# Side-chain substitutions in a minibinder against an MmcQ/YjbR family protein

The target is an MmcQ/YjbR family DNA-binding protein from an Acidobacteriota bacterium.

Target sequence: MGGSRFHEPMGGCSGRRALRHTAYQAGLTTRHGEVQDLLRDLPGILEKPLWGGLTYRYRDRVVFVLTRRARSILLEMKLTEFEADAALRLPGVRPHSFTRLARTGWIGLSITATTPLSRVSDLVDRSYELRVESSSPI

Starting binder: QARSLEEIAREILREIFSGDAGGPGRFDEDERAYILAILVKILNLPGPEAKRPIREALAYLADMGLSERSLKRLYRRLMRAIRRQ

Backbone model:
């Protein structure tokens, strides 16, 4: 006469952790699309791919680069040297990883699913103004 | 004697933009720094992974007005550098 034993299916910690990771990735995907839309709406901007990421060009010059990473989105842009230095105080802002670009005011903004979109739009608007002013616009 | 990828990229860039008299005004110092960063990134890729980034970089430079002669020379220099080792 054998005993029987039932095991509850695994629905504990690891299952909830997988659901939280899926929700995080969905949130990151949503944020990525929101940033794309913000950049695409800028007058004179043309989106073109580069190295599995996206470049945003004004009069053929790259003004933004958007790269999706495993747990964040990296948005690269140029400010004045003074404004770039001030922006480094904001969460997720760092000098561009290439030293020559960092010296001219290029920064990287690390965006997560919880990064306020207003922080992104504020920096984007400022960088866009700078790049339009440095070009021969019509 | 090993040269840094940045030194190699600067050499290539100098050959392509030999003298400011031959280049369009679109290649100011900021743009040249960005192009340098592109070349360094390409040179750091394994050979099989570099082909698409090279094509995309050449398309970008064509849009910026780099001549066909300079584009062909850049292609040859990048392919040689990637196969070097």
């Amino acid at each position: 006469m054998g005993g029987s034993r039932f095991h509850e299916p695994m629905g504990g910690c690891s299952g909830r952790r997988a659901l939280r990771h899926t929700a995080y990735q969905a949130g990151l995907t949503t944020r990525h699309g929101e940033v794309q839309d913000l950049l695409r709406d800028l007058p004179g901007i043309l989106e073109k791919p580069l190295w599995g990421g996206l470049t945003y060009r004004y009069r053929d010059r790259v003004v933004f680069v958007l790269t999706r990473r495993a747990r964040s989105i990296l948005l690269e842009m140029k400010l004045t040297e003074f404004e770039a230095d001030a922006a480094l105080r904001l969460p997720g802002v760092r000098p561009h990883s290439f030293t020559r670009l960092a010296r001219t005011g290029w920064i990287g903004l690390s965006i997560t699913a919880t990064t306020p979109l207003s922080r992104v739009s504020d920096l984007v608007d400022r960088s866009y103004e700078l790049r339009v002013e440095s070009s021969s616009p019509i | 004697q090993a040269r840094s990828l940045e030194e190699i990229a600067r050499e290539i860039l100098r050959e392509i933009f030999s003298g400011d008299a031959g280049g369009p005004g679109r290649f100011d110092e900021d743009e040249r720094a960005y192009i340098l960063a592109i070349l360094v990134k390409i040179l750091n890729l394994p050979g099989p992974e570099a082909k698409r980034p090279i094509r995309e970089a050449l398309a970008y430079l064509a849009d910026m007005g780099l001549s066909e002669r300079s584009l062909k020379r850049l292609y040859r220099r990048l392919m040689r550098a990637i196969r070097r080792q």

All structures and binding changes here are computed predictions, not measurements.

## Contacts around target W51 and R100

A quick pass on P53K, in helix 3 of the binder, predicts that it hurts binding. In the starting design, P53 rests against target W51, whereas the lysine variant cannot be placed reliably on the target. Proline offers a compact, rigid surface to an aromatic ring, which a flexible, charged chain may not reproduce. The starting design remains the incumbent, the best design so far.

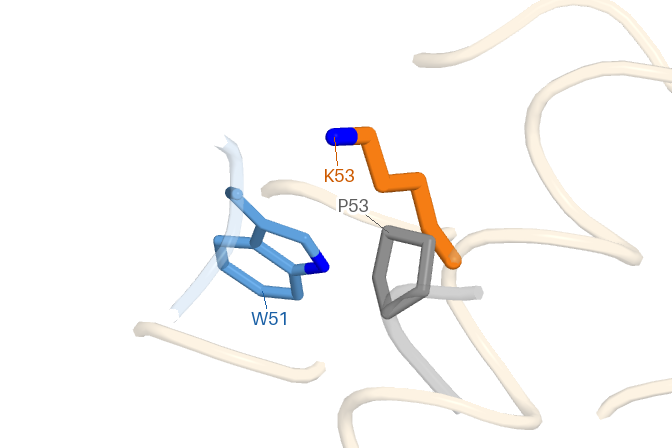
P53K beside target W51, with the old side chain in gray, the new one in orange and target residues in blue. Only one of the repeated predictions is pictured each time, with dashes for its possible hydrogen bonds; the text follows the consensus of the predictions, so the two can differ.

Grafting E6K onto the incumbent loosens its predicted grip on the target. E6, in binder helix 1, lies against target F98 and forms a salt bridge with target R100. The variant yields no dependable bound structure. Reversing the charge would turn attraction to R100 into repulsion, a plausible cause, and the substitution is dropped.

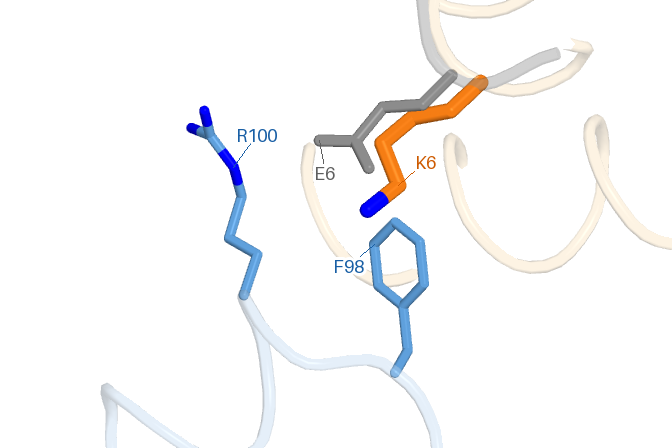
E6K with target F98 and R100.

The binder with E31S and E56F is a weaker predicted hit than the incumbent. E31, in helix 2, contacts target R61, while E56, in helix 3, lies along target L50 and hydrogen-bonds to the backbone of target W51. Serine has less reach than glutamate, and a phenylalanine side chain cannot make that hydrogen bond. The variant's placement is uncertain, however, and the loss cannot be assigned to either substitution. Neither is kept.

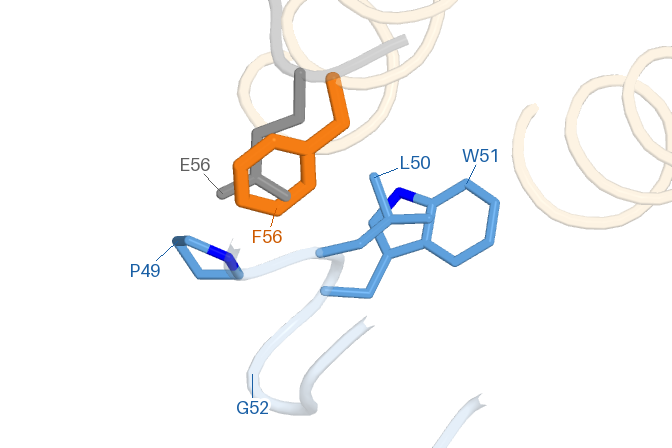
E56F with target P49, L50, W51 and G52, the variant overlaid on the earlier design's pose.

Against the target, the E56V variant is predicted to perform worse than the incumbent. It tests position 56 alone, and again no trustworthy binding geometry emerges. Valine could offer target L50 a nonpolar surface, but it is short, less suited to a helix and unable to replace the side-chain hydrogen bond to W51. E56 stays.

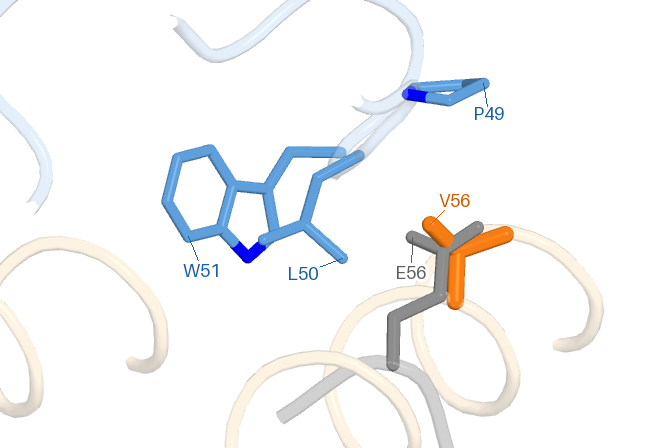
E56V with target P49, L50 and W51.

## The binding faces of helices 2 and 3

A first look at Y34L with M64L suggests that the pair helps predicted binding. In helix 2, L34 keeps the tyrosine's contacts with target V62 and L101. In helix 3, L64 still meets target D60 but no longer reaches R61.

Elsewhere, binder D30 gains a hydrogen bond to target T104, binder A33 meets target R100, and binder I38 meets target L50, while the salt bridge from binder R26 to target D60 disappears. A smaller side chain at position 34 may let helix 2 settle closer, although neither substitution is tested alone. Both are carried forward in the new incumbent.

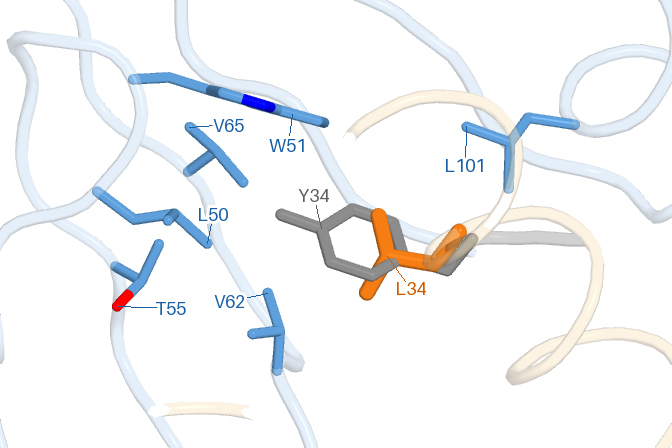
Y34L among target L50, W51, T55, V62, V65 and L101.

Adding P53K to this incumbent greatly loosens its modelled grip. P53 has no consistent target contact in this background, yet the lysine variant again lacks a credible bound arrangement. Lost contacts therefore do not explain the result. Proline may instead help to shape this part of helix 3, and it is retained.

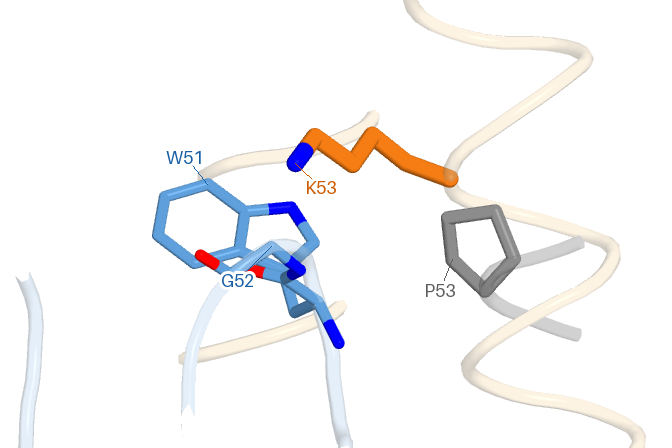
P53K near target W51 and G52.

The binder with E56G comes out as a weaker hit than the incumbent in the prediction. Glutamate lies against target P49 and L50 and bonds to the W51 backbone, whereas glycine only grazes L50 and W51. Binder Y60 moves from target R57 toward L50 and T55, and the links from binder D30 to target T104 and from binder E31 to target R61 are lost. Every replacement tried at position 56 removes the carboxylate, which suggests that its hydrogen bond helps to align the interface. The incumbent stands.

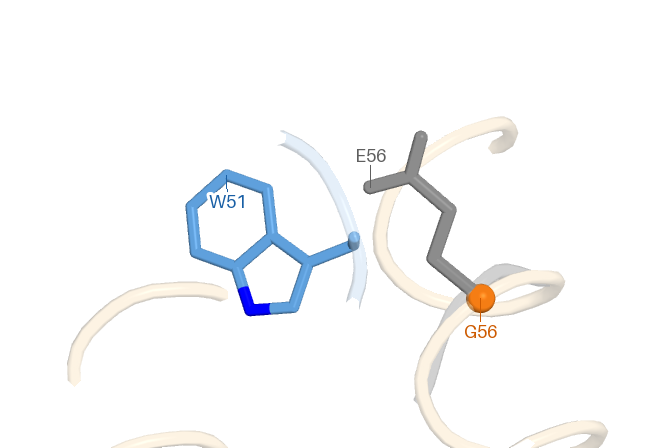
E56G beside target W51, with the old binder overlaid on the new pose.

## The patch at target F98 and R100

The L36I variant is expected to perform on par with the incumbent. L36, in helix 2, contacts target F98 and R100, and isoleucine keeps only the contact with F98. A similarly sized nonpolar side chain beside the aromatic ring appears sufficient here. With no clear gain, the substitution is not adopted.

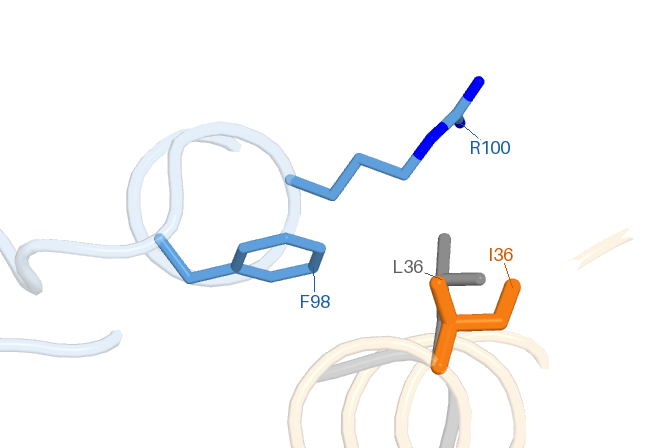
L36I with target F98 and R100.

A quick check of R10Q predicts that it helps binding. R10, in binder helix 1, holds a positive charge close to target R100, while the neutral glutamine makes only glancing contact. No new interaction appears, so relief of repulsion is the likely benefit. This agrees with the E6K result, where a positive charge introduced at the same patch is unfavorable. R10Q joins the incumbent.

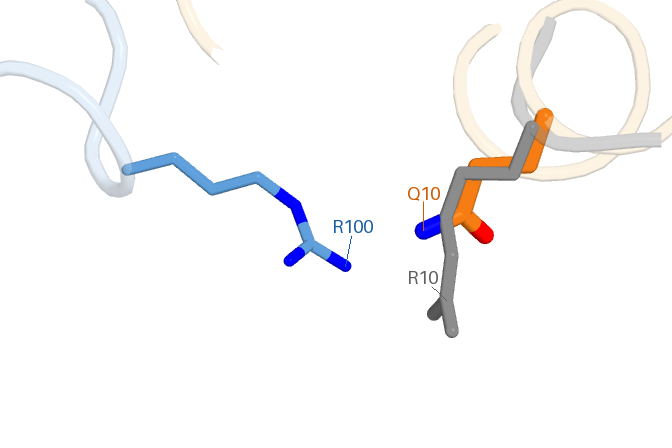
R10Q beside target R100.

## Helix 3 and the charged contacts

Introducing P53K into the incumbent that carries Q10 sharply weakens its computed hold on the target. As before, the proline has no persistent target contact, and the variant cannot be positioned with confidence. Lysine is thus disfavored in every background tested, for reasons the contacts leave unresolved. P53 stays.

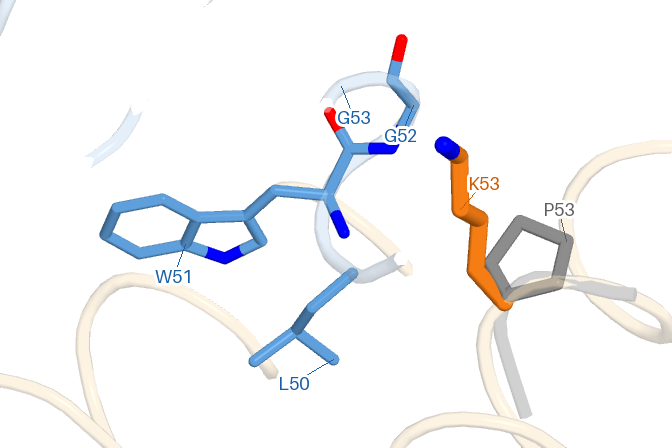
P53K with target L50, W51, G52 and G53, the variant overlaid on the earlier design's pose.

The binder with E31W and D63N is a far weaker predicted hit than the incumbent. Binder E31 now forms a salt bridge with target R61. D63, in helix 3, pairs with target K48 and R57, though it also sits near the like charge of target D60. The variant has no reliable bound structure. Neutralizing both acids would remove these salt bridges, probably outweighing any relief near D60, and tryptophan adds considerable bulk. The individual effects are not separated, and both substitutions are discarded.

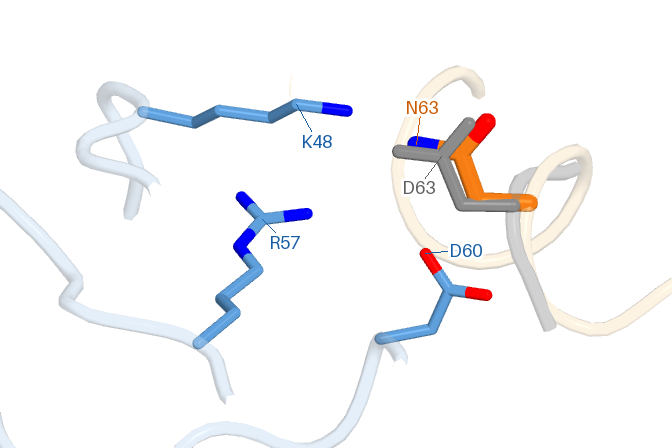
D63N with target K48, R57 and D60, the variant overlaid on the earlier design's pose.

In the model, the D30F variant performs far worse against the target than the incumbent. D30, in helix 2, forms a salt bridge with target K78 and hydrogen-bonds to target T104 and W106. Phenylalanine instead lies against target V62, V65, L101 and W106, and the binder shifts.

Binder D28 gains contacts with target R61 and V62, but binder L34 leaves target V62 and L101, and binder A33 leaves target R100. The new nonpolar contacts apparently cannot compensate for the lost polar anchor and the displaced helix. D30 is kept.

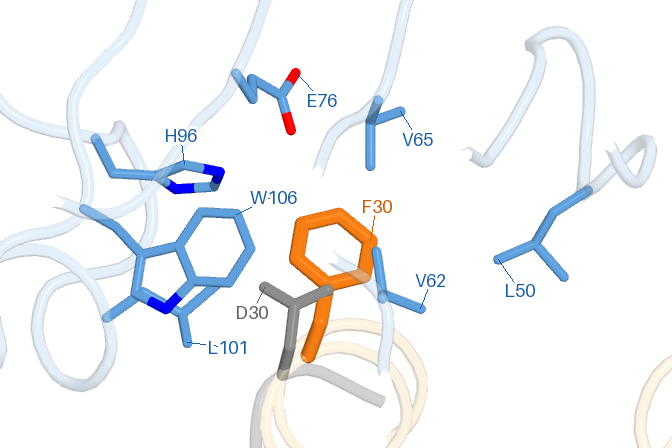
D30F among target L50, V62, V65, E76, H96, L101 and W106, with the old binder overlaid on the new pose.

A pass on D30L indicates a large loss of predicted binding. The variant finds no well-defined position on the target. Leucine is smaller than phenylalanine but equally unable to bond with target K78, T104 and W106. Together, the two variants suggest that the aspartate's charge and hydrogen bonding matter more than added nonpolar surface. The incumbent is unchanged.

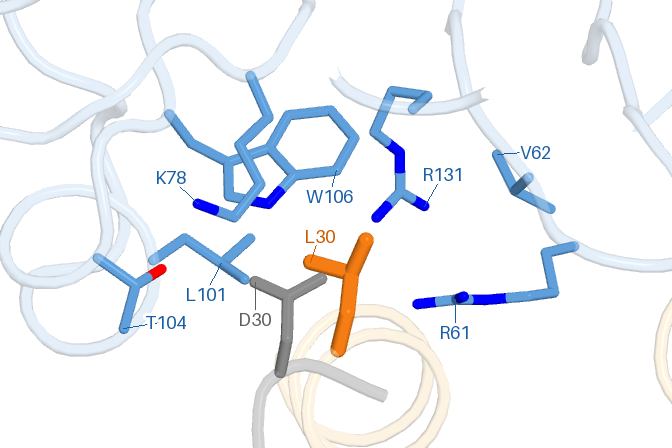
D30L among target R61, V62, K78, L101, T104, W106 and R131.

## Nonpolar packing along the helices

Grafting A33G and L64G onto the incumbent greatly loosens its predicted grip. A33, in helix 2, fits against target R100 and L101, while glycine only skims these residues and F98. At position 64, glycine gives up the contact with target D60.

Binder L34 gains target W106, and binder E56 bonds to the backbone of target G52, but E56 leaves target P49 and binder D30 loses its bond to target T104. Glycine both removes packing surface and tends to destabilize helices, so either effect could contribute, at either position. Neither substitution is retained.

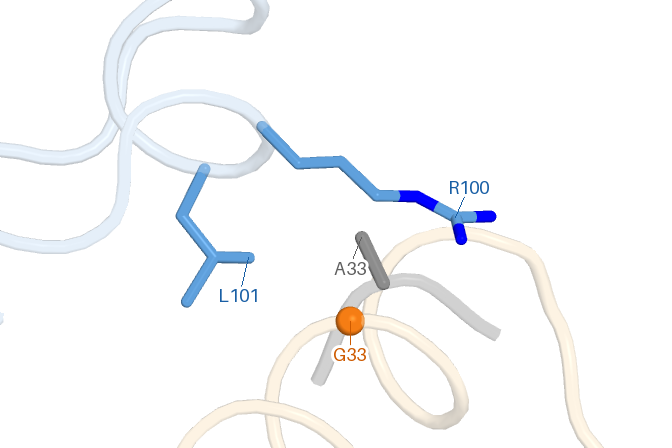
A33G with target R100 and L101.

The binder with I38L is a stronger predicted hit than the incumbent. Both side chains sit in helix 2 against target L50 and W51, so the direct partners do not change. However, binder E31 gains a salt bridge with target R131, and binder L34 reaches target W106. Leucine branches farther from the backbone and is more comfortable in a helix, which may seat the whole face better. This variant becomes the incumbent.

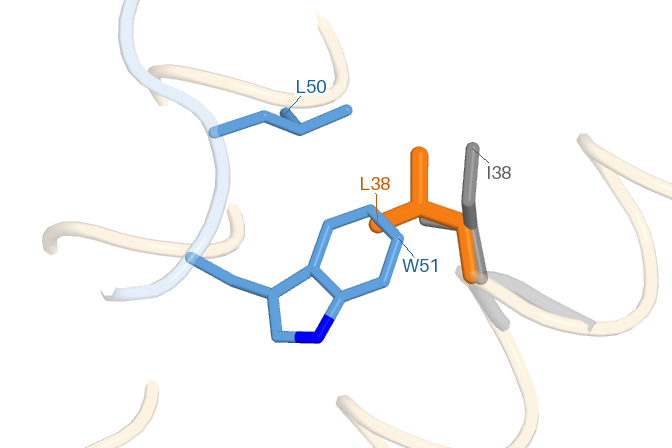
I38L with target L50 and W51.

Against the target, the L38M variant is computed to perform far worse than the incumbent. Methionine still meets target W51 but loses L50. Isoleucine and leucine both reach the two residues, suggesting that a branched side chain fills this site better than a slender, flexible one. Hydrophobicity alone seems insufficient, and L38 stays.

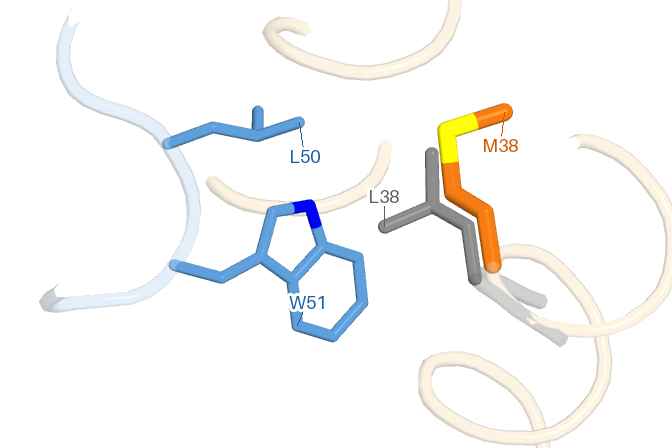
L38M with target L50 and W51.

A quick test of Y60L predicts that it badly hurts binding. Y60, in helix 3, spans target R57 and V62, whereas leucine contacts target L50 instead. Binder E56 gains packing against target W51, but binder D63 draws away from target D60, and binder E31 loses its salt bridge with target R131. The broad ring probably covers the arginine and valine in a way that leucine cannot. The tyrosine is kept.

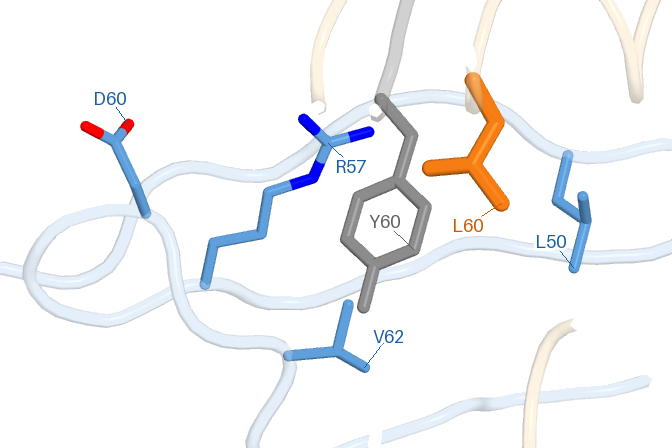
Y60L with target L50, R57, D60 and V62.

## The binder's N-terminus

Placing A2P on the incumbent leaves its modelled grip essentially unchanged. Position 2 lies in a loop, and neither alanine nor proline makes lasting contact with the target. The neutral result fits a site away from the interface, and the substitution is not carried forward.

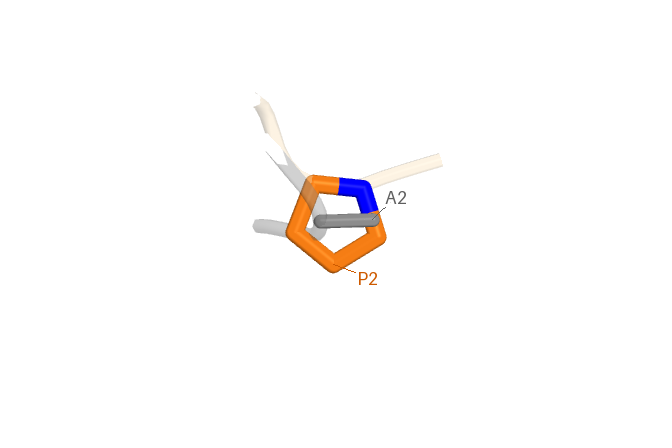
A2P, with no target residue close enough to be drawn.

## The resulting interface

The best design carries R10Q, Y34L, I38L and M64L. It is predicted to bind far better than the starting design, and its interface is modelled with confidence.

Final binder: QARSLEEIAQEILREIFSGDAGGPGRFDEDERALILALLVKILNLPGPEAKRPIREALAYLADLGLSERSLKRLYRRLMRAIRRQ

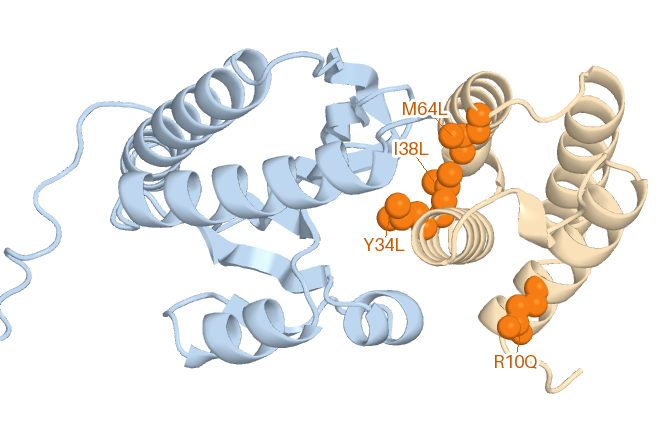
The whole final complex, with the target in pale blue, the binder in pale orange and side chains that differ from the start as orange spheres.

The predictions favor a closely fitted nonpolar face on binder helices 2 and 3. Leucine is the best residue tried at position 38, against target L50 and W51, and tyrosine is preferred to leucine at position 60, against target R57 and V62. L34 fits against target V62, L101 and W106, though its benefit is established only together with L64. A33 lies close to target R100 and L101, and position 36 accepts leucine or isoleucine beside target F98.

Around this face, the predictions favor acidic side chains. Binder D30 engages target K78, R131, T104 and W106, binder E56 bonds to the backbone of target W51, and binder E6 pairs with target R100. Binder E31, facing target R61 and R131, and binder D63, facing target K48 and R57, also appear worth keeping, although they are changed only in paired substitutions. Neutral glutamine is preferred to arginine at position 10.

The changes to avoid, according to these predictions, are positive charge near target R100, lysine in place of P53, nonpolar replacements for D30 or E56, methionine at position 38, and glycine at position 56 or at positions 33 and 64 together.